A nanobody against a RelE/ParE family toxin

An aspartate sits partway along a helix of the target, a type II toxin-antitoxin system RelE/ParE family toxin from Planctomycetota. It belongs to a largely helical site that mixes charged and nonpolar side chains. Every structure and binding effect described here is predicted by computation, and none is measured.

Target sequence: MRFHVRTLSRADRDVHGILSYIAEHSKEGATAWARAYDNALARLEKSADSFPFAIENEYVDFEVREILFKTRRGLVYRALFTIRETTVYVLHVRGPGQNLLDENELRRPK

Starting nanobody: QVQLVESGGGSVQAGGSLRLSCAASGNTDYILGMGWFRQAPGKEREGVAALIPIIGDTYYADSVKGRFTVSLDNAKNTVYLQMNSLKPEDTALYYCAAGNELRLGKFDDPEEWKYWGQGTQVTVSA

Numbering runs sequentially along each chain and follows no antibody scheme. The nanobody's CDR1 loop lies by the target's His16, CDR2 reaches toward Thr31, and CDR3 passes over the aspartate, Asp38. Each trial mutates the incumbent, the best design so far, and is compared with it.

Trial 1. L102I alters a CDR3 leucine that rests against the target's Ala34 and Tyr37. The predicted effect is strongly negative, and no reliable binding arrangement emerges. Isoleucine is about as hydrophobic as leucine but branches nearer the backbone, so shape probably matters here.

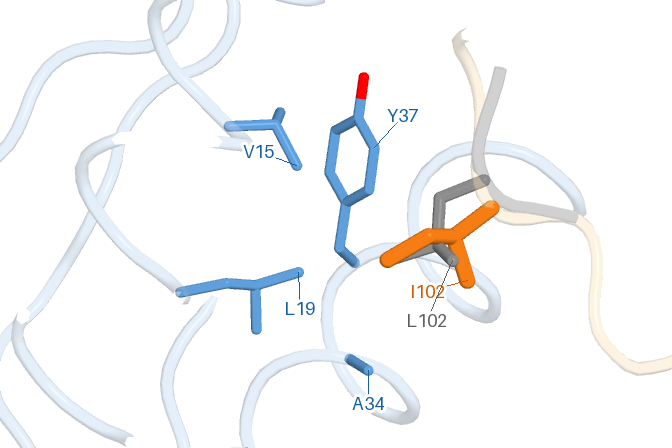
L102I beside the target's Val15, Leu19, Ala34 and Tyr37; close-ups show the old side chain in gray, the new in orange and target residues in blue. In every panel, a dashed line is a polar contact in that particular model; a bond that most other predictions lack is treated as absent in the text.

Trial 2. Y30D + L32E + E111S replaces Tyr30, which lies on the target's Arg13 and His16, Leu32, which meets its Val15 and His16, and Glu111, which has no lasting contact. The calculation heavily disfavors the set and cannot place the nanobody with confidence. Putting acids where CDR1 supplied nonpolar packing is a plausible cause, though no mutation is isolated.

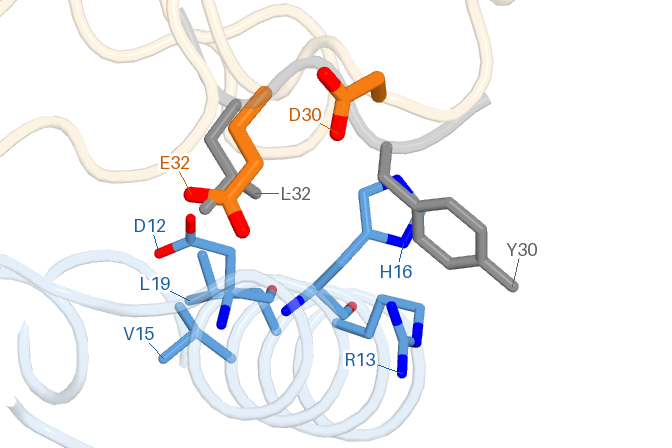
L32E and Y30D, overlaid on the incumbent's pose, with the target's Asp12, Arg13, Val15, His16 and Leu19.

Trial 3. Y30F + L102I + R103I revisits Tyr30 and Leu102 and replaces Arg103, which forms salt bridges with the target's Asp38 and Glu45 while lying across Leu41. The combination is predicted to be very harmful, leaving the binding geometry uncertain. L102I does this alone, so little is learned about its companions.

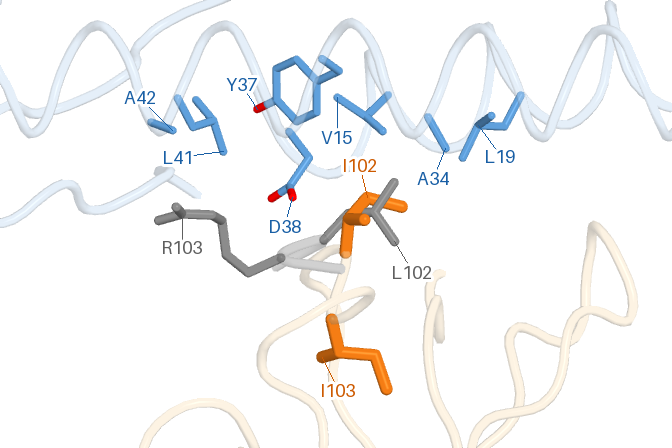
L102I and R103I near the target's Ala34, Tyr37, Asp38 and Leu41.

Trial 4. E101Y + L104D + G105Y falls within CDR3. Glu101 grazes the target's Arg6, Thr7 and Asp12, Leu104 covers its Ala34, Arg35 and Asp38, and the backbones of Leu104 and Gly105 hydrogen-bond to Asp38. These mutations are expected to hurt. Tyr105 finds a hydrogen bond to the target's Glu45, but both backbone bonds disappear and the new Asp104 sits close to Asp38. Repulsion between these acids may contribute.

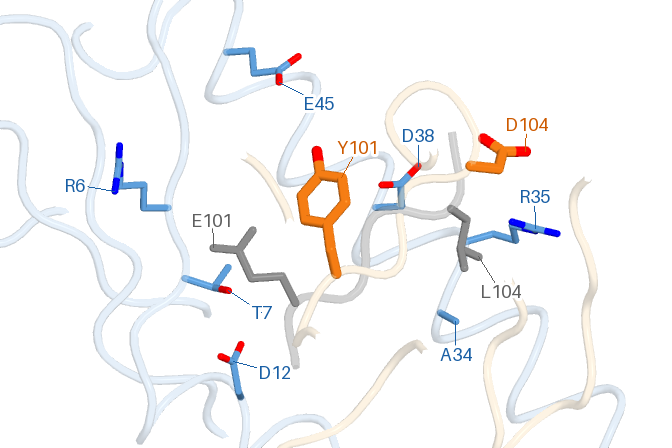
E101Y and L104D with the target's Arg6, Thr7, Asp12, Ala34, Arg35, Asp38 and Glu45.

Trial 5. R103L changes only the arginine that spans the target's Asp38, Leu41 and Glu45. It is expected to hurt severely, and no dependable model of the complex results. Leucine could in principle pack against Leu41 but cannot pair with either acid, which suggests that the arginine's charge and reach are important.

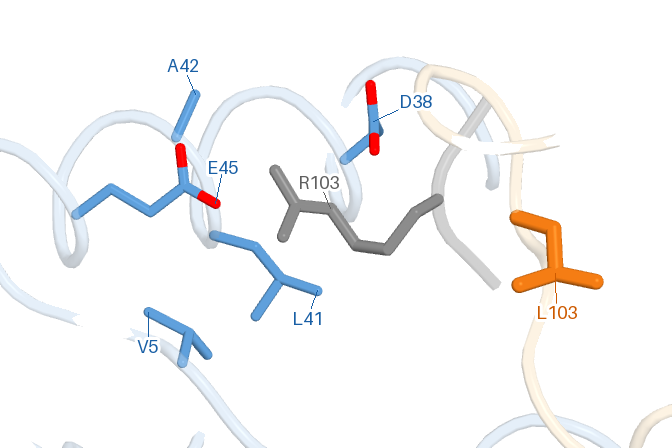
R103L facing the target's Asp38, Leu41, Ala42 and Glu45.

Trial 6. D29Y + D57H + R103A touches each CDR. Asp29 hydrogen-bonds through its backbone to the target's His16, Asp57 packs and hydrogen-bonds against its Thr31, and Arg103 makes the salt bridges. The predicted effect is sharply negative, with the nanobody's position unresolved. Losing the arginine could suffice to explain this, so the other mutations cannot be judged.

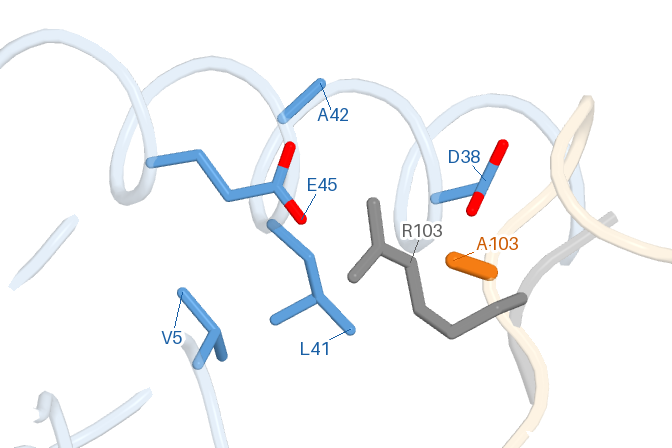
R103A, overlaid on the incumbent's pose, near the target's Asp38, Leu41 and Glu45.

Trial 7. E101G removes the side chain that brushes the target's Arg6, Thr7 and Asp12. The mutation is favored by the calculation and enters the incumbent. Gly101 only skims Thr7 and Asp12, while the nanobody's Leu102 gains contact with the target's Val15. Glycine may let the loop settle more comfortably, or the benefit may come from removing a negative charge near Asp12.

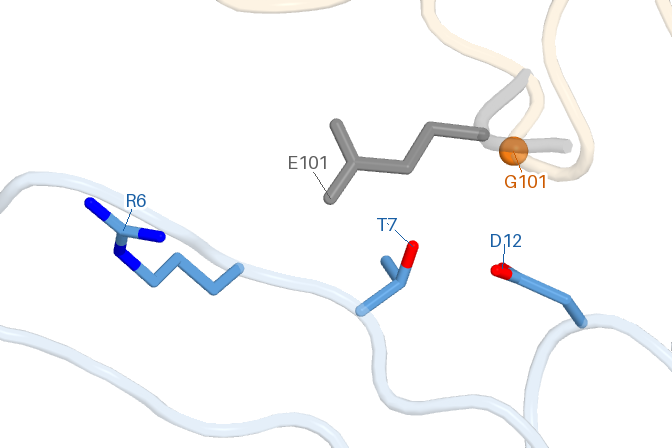
E101G next to the target's Arg6, Thr7 and Asp12.

Trial 8. I55L + G101T + L104P replaces the new glycine, Leu104 over the target's Asp38, and Ile55, which rests on its Ala30 and Thr31. The set is predicted to be harmful. Leu55 shifts to Ala30 and Ala34, Pro104 hardly reaches Asp38, and Gly105 loses its backbone bond to that acid. The nanobody's Lys114 gains a salt bridge with the target's Asp12, evidently without compensating. Proline lacks a backbone NH and may disrupt the hold on Asp38, although the other mutations could share the blame.

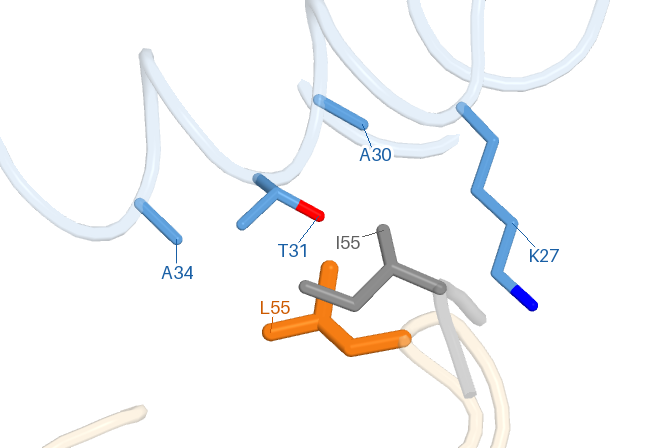
I55L among the target's Lys27, Ala30, Thr31 and Ala34.

Trial 9. G101R + R103E + K106R changes the lightly contacting Gly101, the bridging Arg103, and Lys106, which also pairs with the target's Glu45. The calculation strongly disfavors this variant and gives no trustworthy placement. Glu103 would present a negative charge to Asp38 and Glu45, a likely liability that arginines nearby do not appear to offset.

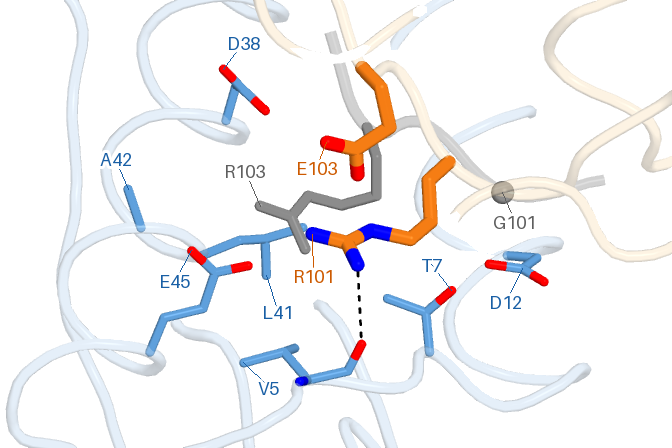
R103E and G101R with the target's Thr7, Asp12, Asp38, Leu41 and Glu45.

Trial 10. I31L + N100P + G105F alters Ile31, at the fringe of the target's His16, Asn100, which lies against its Asp12, and Gly105, whose backbone bonds to Asp38. The predicted effect is positive, and all three mutations join E101G in the incumbent. Leu31 and Pro100 keep their predecessors' contacts, while Leu102 leaves the target's Val15. Phe105 retains the backbone bond and spreads over the target's Arg35, Asp38 and Asn39. This added packing may help, as may stiffening by proline, but the contributions cannot be separated.

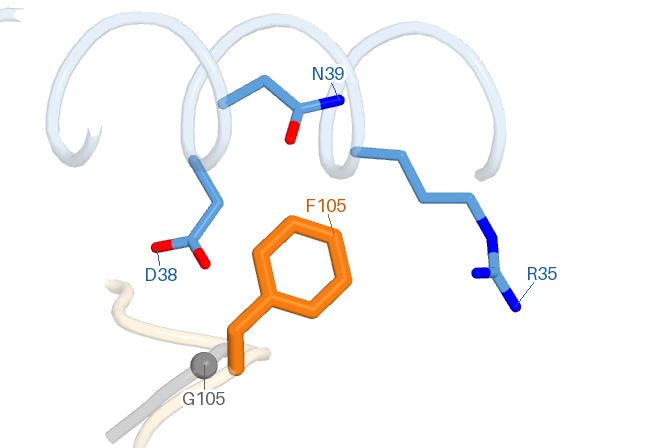
G105F against the target's Arg35, Asp38 and Asn39.

Trial 11. L104F enlarges the leucine that covers the target's Ala34, Arg35 and Asp38 and bonds to Asp38 through its backbone. It is predicted to be very harmful. Phe104 keeps only the Ala34 contact, and the nanobody's Asp57 loses its packing on the target's Thr31. The ring seems too bulky to let the loop sit close to the helix.

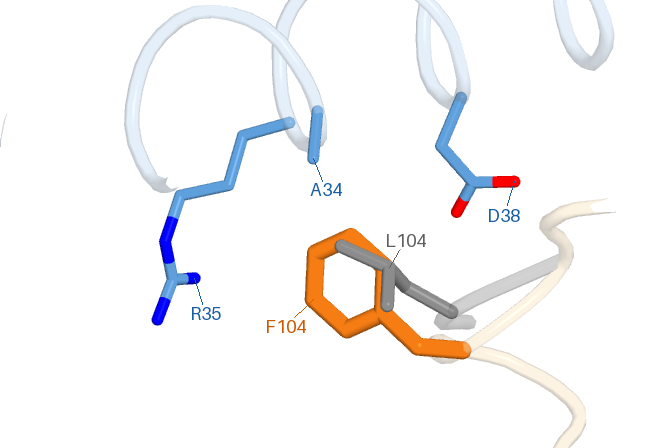
L104F by the target's Ala34, Arg35 and Asp38.

Trial 12. E112D shortens a CDR3 glutamate that only just reaches the target's His4. The predicted effect is strongly negative. Asp112 has no persistent target contact, and the neighboring Glu111 now hydrogen-bonds to His4. Such small contact changes do not explain so large an effect.

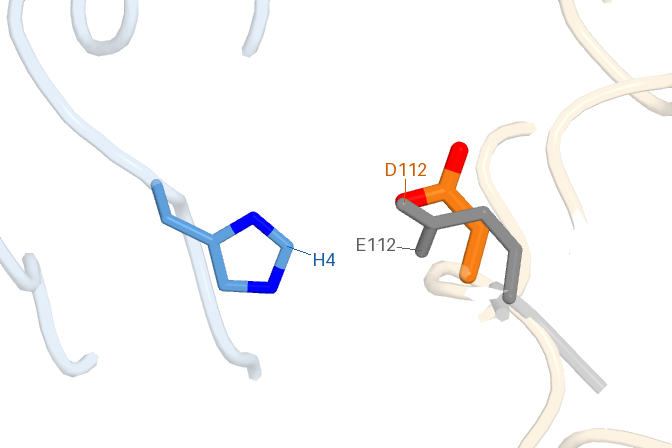
E112D and the target's His4.

Trial 13. D57Y + L102I + D109L replaces Asp57 on the target's Thr31, Leu102, which in this incumbent rests on its Ala34, and Asp109, which makes no regular contact. The set is expected to hurt badly. Tyr57 loses Thr31, Ile102 merely grazes the target's Asp38, and that acid loses both packing from Leu104 and the backbone bond from Phe105. This fits the earlier result for L102I, though D57Y may add to the damage.

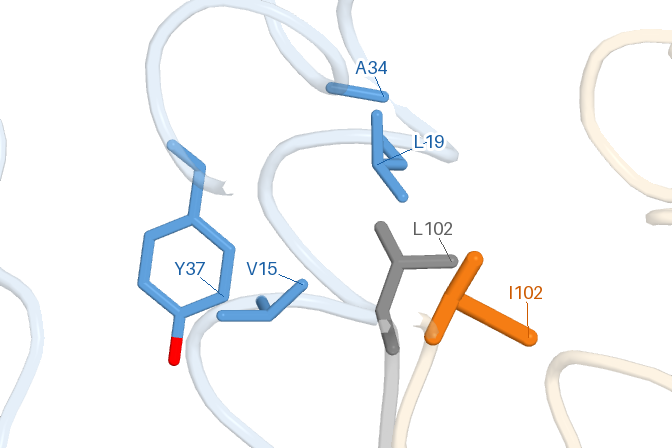
L102I with the target's Val15, Leu19, Ala34 and Tyr37.

Trial 14. K106I replaces the lysine paired with the target's Glu45. The mutation is disfavored by the calculation. Ile106 finds no stable partner, and the nanobody's Tyr30 slips off the target's Arg13. The lost salt bridge is the simplest explanation, and the predicted cost is smaller than that of R103L in its trial.

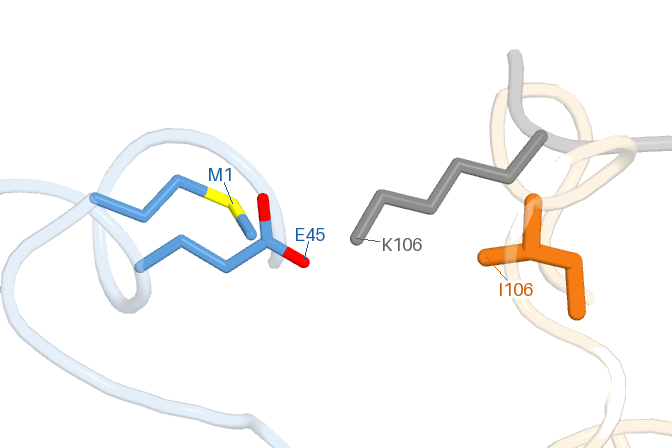
K106I near the target's Met1 and Glu45.

Trial 15. D29N + Y30T + I55Y changes Asp29, backbone-bonded to the target's His16, Tyr30, lying on its Arg13 and His16, and Ile55, which now packs along Lys27, Ala30 and Thr31 and bonds to Lys27 through its backbone. The predicted effect is heavily negative, and no convincing complex is obtained. Threonine may cover too little surface, or tyrosine at 55 may crowd the helix; the trial cannot distinguish these.

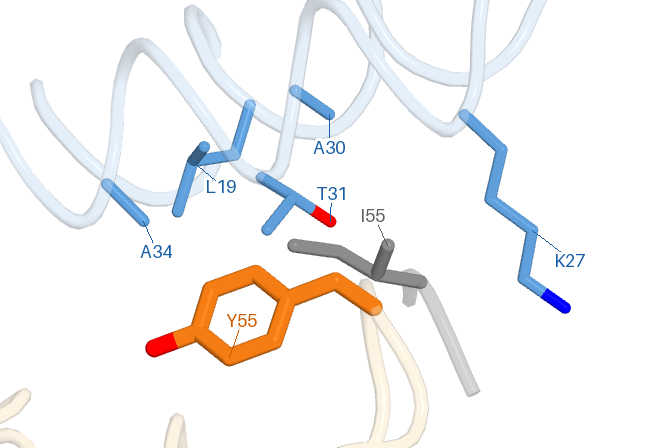
I55Y beside the target's Leu19, Lys27, Ala30, Thr31 and Ala34.

Trial 16. I54R puts a charge in place of the CDR2 isoleucine that lies on the target's His16 and Leu19. It is expected to hurt. Arg54 keeps His16 and adds a hydrogen bond to the target's Ser20, but gives up Leu19. An exposed hydrogen bond probably does not repay the lost hydrophobic contact.

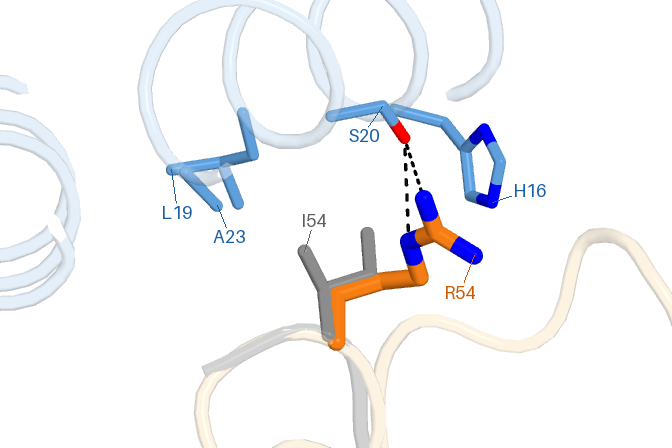
I54R with the target's His16, Leu19, Ser20 and Ala23.

The best design overall is that of trial 10, carrying I31L + N100P + E101G + G105F. The calculation favors it over the start by a wide margin, with moderate confidence in the modelled interface.

Final nanobody: QVQLVESGGGSVQAGGSLRLSCAASGNTDYLLGMGWFRQAPGKEREGVAALIPIIGDTYYADSVKGRFTVSLDNAKNTVYLQMNSLKPEDTALYYCAAGPGLRLFKFDDPEEWKYWGQGTQVTVSA

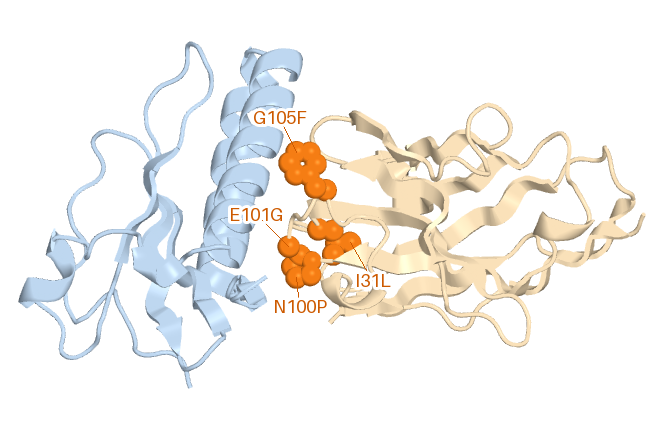
The final complex, with the target in pale blue, the nanobody in pale orange and the side chains that differ from the start as orange spheres.

The predictions favor a binder that meets the target's Asp38 and Glu45 with positive charge, from Arg103 and Lys106, and holds Asp38 with backbone hydrogen bonds from positions 104 and 105. Leucines at 102 and 104 suit the surface around the target's Ala34. Glycine is favored at 101, while Leu31, Pro100 and Phe105 are supported only as a group. Isoleucine at 54 suits the target's Leu19. The nanobody's Tyr30 and Leu32 cover the target's His16, and its Ile55 and Asp57 meet Thr31, although these four are tested only in combinations.

The calculations argue against acids facing Asp38, nonpolar replacements for Arg103 or Lys106, and arginine at 54. They also disfavor the seemingly conservative L102I, L104F and E112D, so chemical resemblance alone is a poor guide at this site.